# Variants of a nanobody against a bacterial DNA-entry nuclease

The target was a bacterial DNA-entry nuclease.

Target sequence: MTIPSNRYPETSKHIQDAQKAGHPDTLTIDRSGAKLRRKDSLGGLNKVPGKDLDEYPPAMFKEGGMGASVRPVSPSDNRGAGAYLGNKLRNYPDGTTVRLK

Starting nanobody, numbered sequentially along the chain: EVQLVESGGGVVQPGGSLRLSCAASGFTFEDYGMSWVRQAPGKGPEWVSSIDGSDTLELYADSVKGRFTISRDNSKNTLYLQMNSLRPEDTALYYCARDLDDDDPGNYEVSSQGTLVTVSS

All structures and changes in binding described here were computed, not measured.

## D101S

In silico, the D101S mutant improved on the affinity of the starting nanobody. Both the aspartate and the serine lay against target K35, so the contacts did not explain the gain. The mutant became the parent sequence, the best design so far, on which further replacements were made.

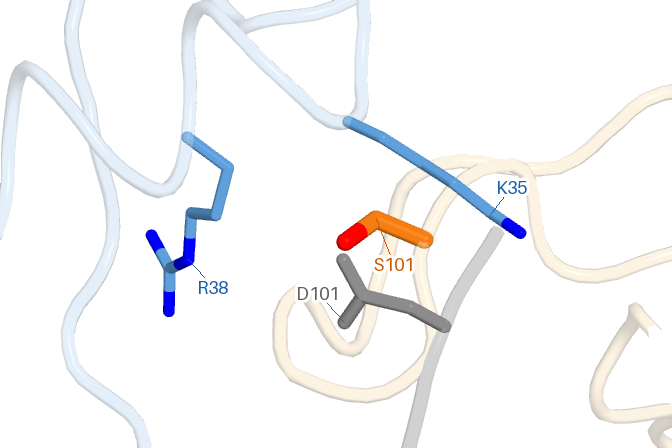
D101S beside target K35 and R38, with the old side chain in gray, the new one in orange and target residues in blue. Each close-up shows one of several predicted models, with close polar atoms joined by dashes; the discussion ignores those that don't recur across predictions.

## S50G

The S50G mutant was dropped, as it was predicted to bind worse than the parent sequence. Binder S50 had only grazed target R79, yet with glycine the complex could not be modelled reliably. Removing the side chain may have loosened this part of the nanobody.

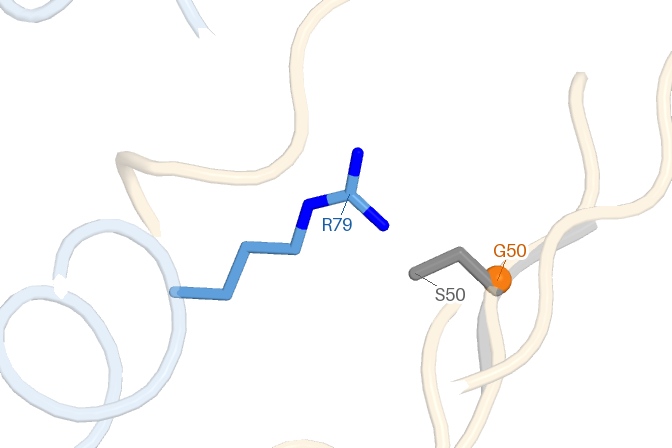
S50G shown with target R79.

## D104S

The binder bearing D104S outperformed the parent sequence in the predictions and replaced it. The aspartate had formed a salt bridge with target R38 but also sat near the negative charge of target E55. Serine made no lasting contact. Elsewhere, binder N107 settled against target A59 and hydrogen bonded to its backbone, while binder L100 left target A34. Relief of repulsion, or the new N107 contacts, may have outweighed the lost bridge in this background.

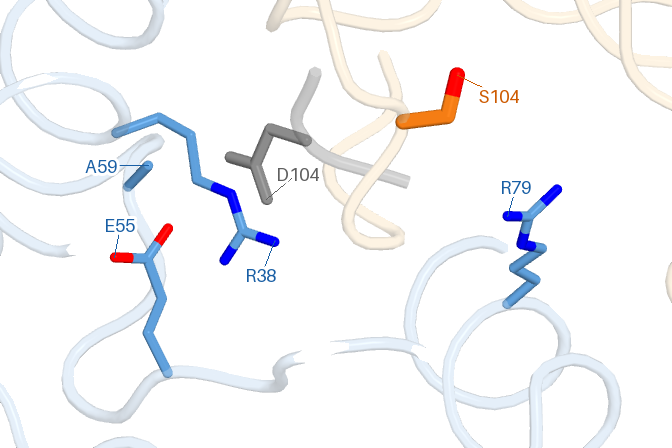
D104S among target R38, E55, A59 and R79.

## S50I

The computed effect of S50I on affinity was strongly detrimental, and serine was retained. In the parent sequence, S50 now donated or accepted a hydrogen bond at target R79, whereas the mutant yielded no trustworthy binding geometry. Isoleucine lacks the hydroxyl and adds branched bulk. Together with the glycine result, this suggested a preference for a small, polar side chain.

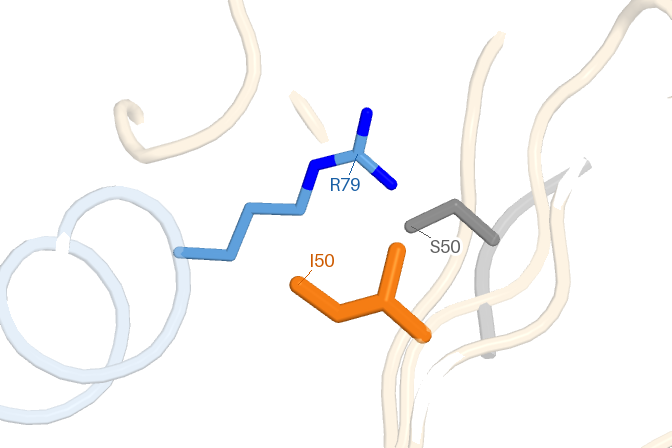
S50I shown with target R79.

## Y108F + E109D

All told, the Y108F + E109D mutant was modelled as binding more weakly than the parent sequence and was set aside. Phenylalanine kept the tyrosine's contacts with target R79 and A83 but not G82, and the shorter aspartate lost the glutamate's contact with target R31. Other contacts shifted too: binder Y95 gained a hydrogen bond to target N87, and binder N107 lost its bond to target A59. This mutant alone could not apportion the loss between the replacements.

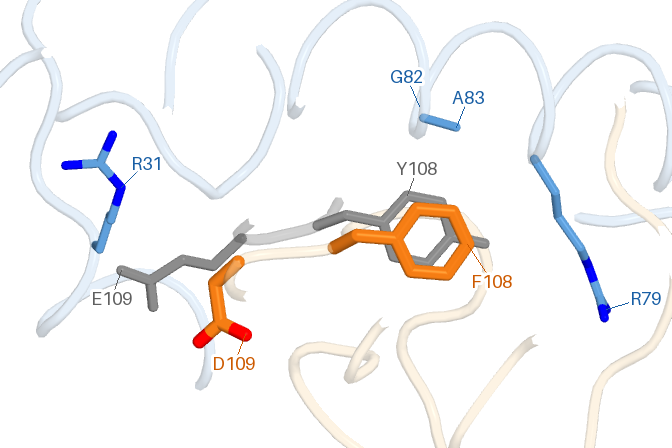
Y108F + E109D with target R31, R79, G82 and A83.

## L59E

The L59E mutant was expected to gain affinity and became the parent sequence. Leucine had scarcely reached target R79, whereas glutamate formed a salt bridge with this helical residue. Binder S104 also gained a hydrogen bond to target R38, and binder L100 returned to target A34. Giving the arginine an oppositely charged partner was the likeliest source of the improvement.

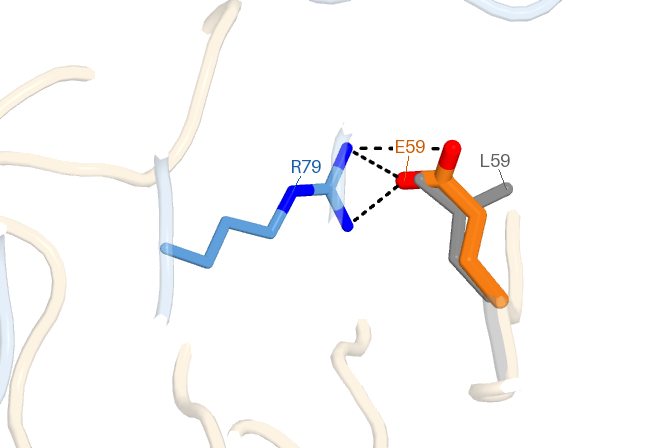
L59E beside target R79.

## S104W + Y108T

In silico, the affinity of S104W + Y108T fell far below that of the parent sequence, and neither replacement was kept. Tryptophan exchanged the serine's hydrogen bond to target R38 for one to N78 and lay against target P58, G82 and L85. Threonine gave up the tyrosine's contacts with target R79, G82 and A83 and merely brushed R31, on which binder E109 no longer rested. Either added bulk or the missing ring could have been responsible.

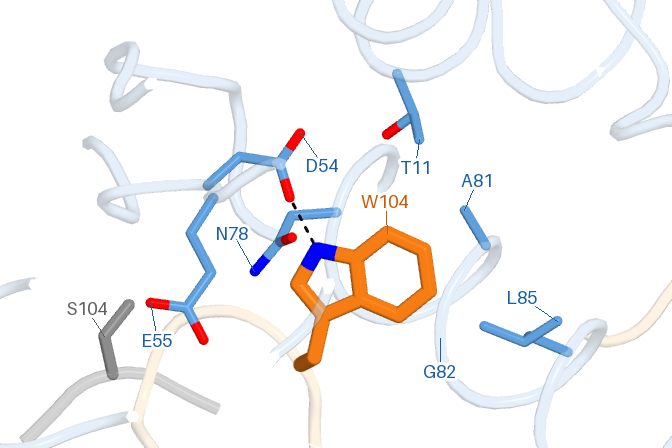
S104W, with the old binder superposed on the new pose, among target residues including N78, G82 and L85.

## E109D

The E109D mutant was discarded as a weaker predicted binder than the parent sequence. Glutamate had rested against target R31, while aspartate found no stable partner. Because the charge was unchanged, the loss probably reflected shorter reach. This replacement may therefore also have contributed to the decline of Y108F + E109D.

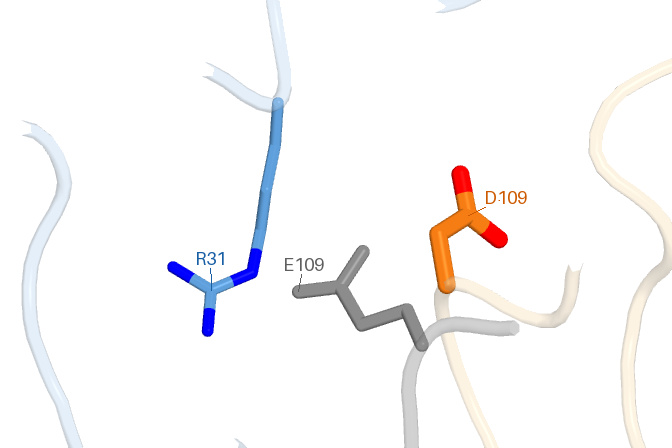
E109D shown with target R31.

## L100K

The binder bearing L100K underperformed the parent sequence in the calculations and was not carried forward. Leucine had lain against target R31 and A34, whereas lysine made only glancing contact with target R38. A positive charge was plausibly unwelcome among these arginines, and nothing evident compensated for the leucine's contacts.

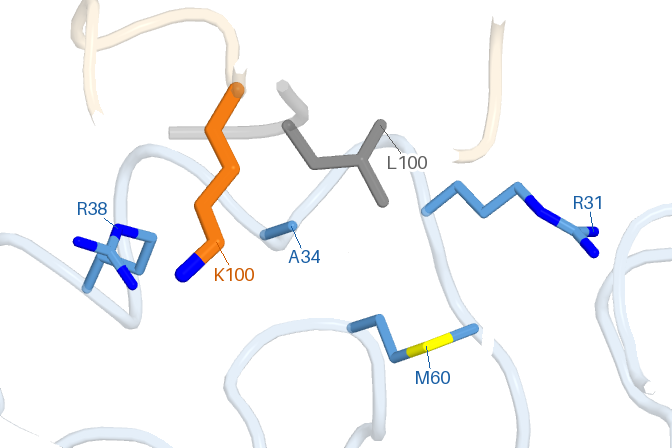
L100K with target R31, A34, R38 and M60.

## Y108H

The predicted effect of Y108H on affinity was severely detrimental, so tyrosine stayed. Its ring had covered a helical surface formed by target R79, G82 and A83, while histidine only skimmed A83 and G86. Glycine and alanine leave a helix face shallow and open, which probably suited the larger ring better than the smaller, more polar imidazole.

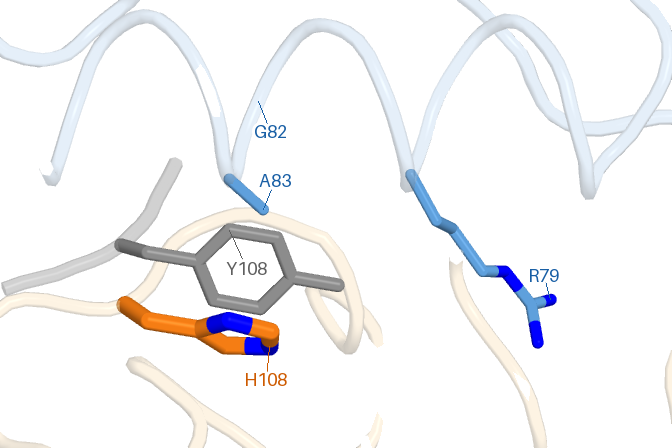
Y108H beside target R79, G82 and A83.

## N107P

Overall, the N107P mutant was predicted to bind much like the parent sequence, which was retained. Proline lost the asparagine's hydrogen bonds to the backbone of target A59 and M60 and instead leaned on target M60 and G82. Binder P105 and G106 gained backbone hydrogen bonds to target R38, and binder S101 met target K35. The gains and losses appeared to cancel.

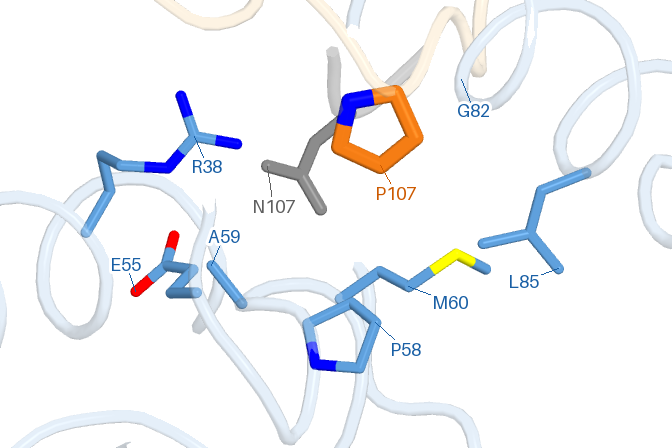
N107P among target residues including R38, A59, M60 and G82.

## P105W + Y108F

The P105W + Y108F mutant was expected to lose affinity relative to the parent sequence and was rejected. Tryptophan preserved the proline's backbone hydrogen bond to target N78 and its contact with R79, but added nothing despite its size. Phenylalanine again lacked the contact with target G82. Lost loop rigidity or the missing hydroxyl might have mattered, but neither replacement was tested alone.

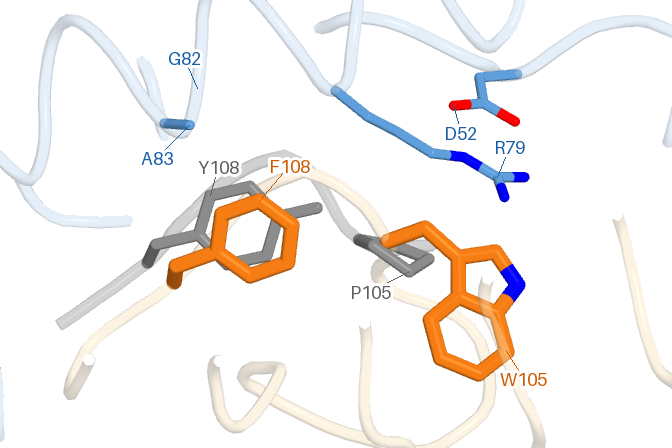
P105W + Y108F with target D52, R79, G82 and A83.

## D102W

In silico, the affinity of D102W declined relative to the parent sequence, and aspartate was kept. It had formed a salt bridge with target K35, a residue that tryptophan hardly touched. The large ring apparently offered no substitute for charge pairing.

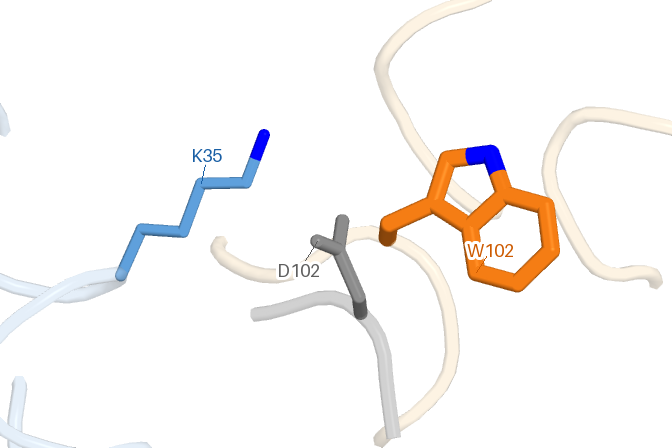
D102W beside target K35.

## L100E + S104D

The L100E + S104D mutant was predicted to bind better and was kept as the new parent sequence. Glutamate gave up the leucine's contacts with target R31 and A34 and only grazed R38. The restored D104 formed a salt bridge with target R38 and lay against R38 and L42, although it was again close to target E55. Binder N107 gained a hydrogen bond to target R38 and binder P105 reached target D52, while binder Y108 lost contact with target R79.

Since removing D104 had earlier been favorable, its value may have depended on the surrounding sequence. Alternatively, E100 may have suited the basic surface well enough to carry the pair. No mutant separated these possibilities.

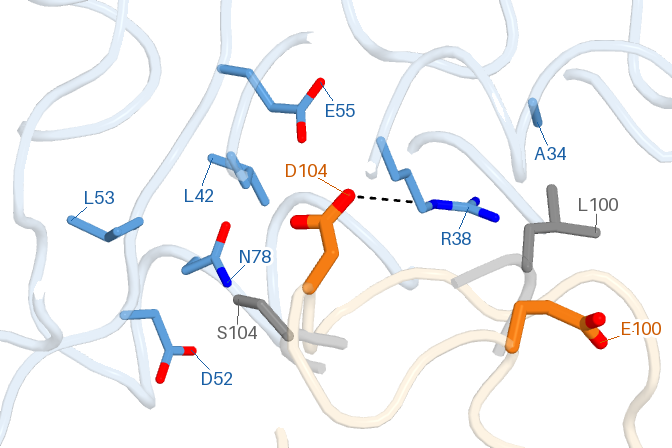
L100E + S104D among target residues including A34, R38, L42, D52 and E55.

## G106P

The binder bearing G106P fell far short of the parent sequence in predicted affinity and was dropped. Glycine had lightly touched target N78, R79, G82 and A83, and proline brushed only R79 and G82. Neighboring binder P105 lost its backbone hydrogen bond to target N78 and its contact with R79, and binder N107 lost its bond to target R38. New contacts, including a hydrogen bond between binder S50 and target R79, evidently did not compensate. Proline probably excluded a loop conformation that glycine allowed.

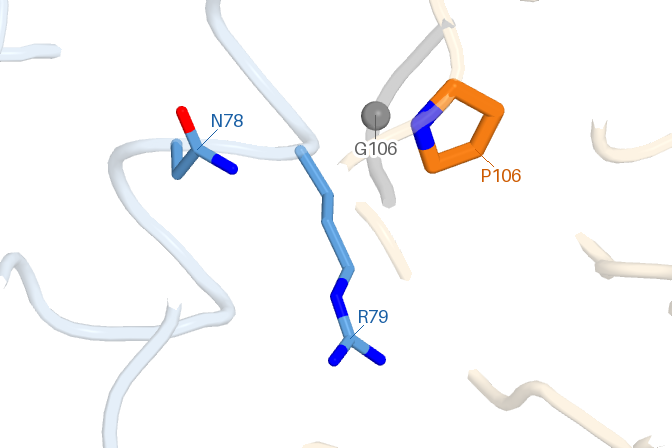
G106P beside target N78 and R79.

## E59L

The modelled effect of E59L on affinity was detrimental, and the parent sequence stood. Restoring leucine reduced the salt bridge with target R79 to a marginal contact, although binder S50 regained its hydrogen bond to that arginine. The reversal supported the value of E59 in a second background.

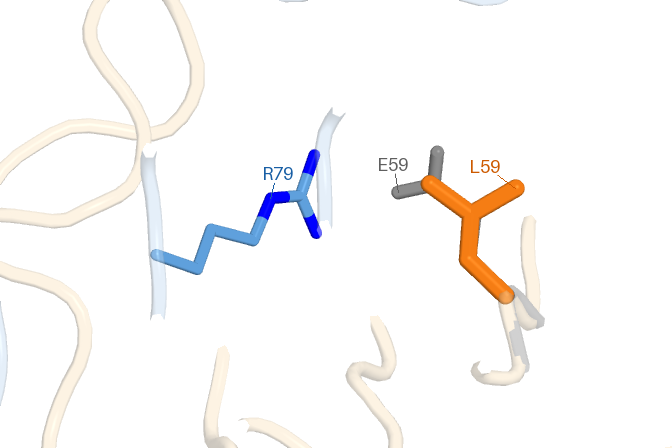
E59L beside target R79.

## L59E + L100E + D101S and the preferences of the target

The best design overall differed from the start by L59E + L100E + D101S. It was predicted to bind far better than the starting nanobody, and its interface was modelled with confidence.

Final sequence: EVQLVESGGGVVQPGGSLRLSCAASGFTFEDYGMSWVRQAPGKGPEWVSSIDGSDTLEEYADSVKGRFTISRDNSKNTLYLQMNSLRPEDTALYYCARDESDDDPGNYEVSSQGTLVTVSS

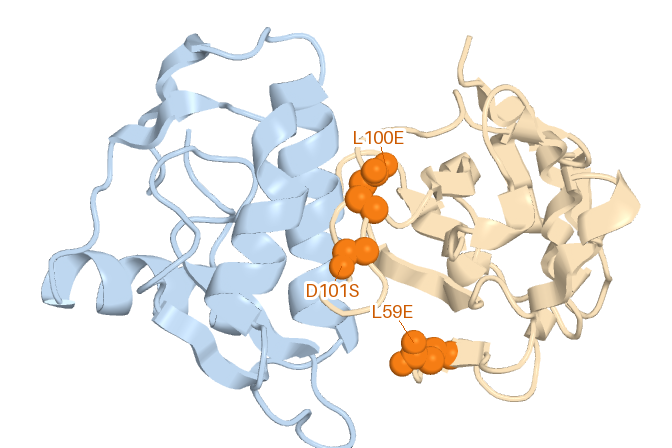
The final complex, with the target in pale blue, the binder in pale orange and side chains that differ from the start as orange spheres.

In the final model, binder V37, P45, W47 and Y95 met the helical stretch of the target from P75 to N87, and binder D103 formed a salt bridge with target K47. None of these positions was varied.

Among those that were, the predictions largely favored acidic side chains facing the target's basic residues: E59 against R79, E109 with enough length to reach R31, and D102 near K35. Acidity was not a universal advantage, since serine was preferred at binder position 101, and E100 and D104 were favored only as a pair. The predictions also favored a small, polar S50, a flexible G106 and the broad ring of Y108 over target G82 and A83, while binder position 107 tolerated proline. They argued against glycine or isoleucine at binder position 50, lysine at 100, proline at 106, a smaller side chain at 108, and hydrophobic residues in place of the acids at 59 and 102.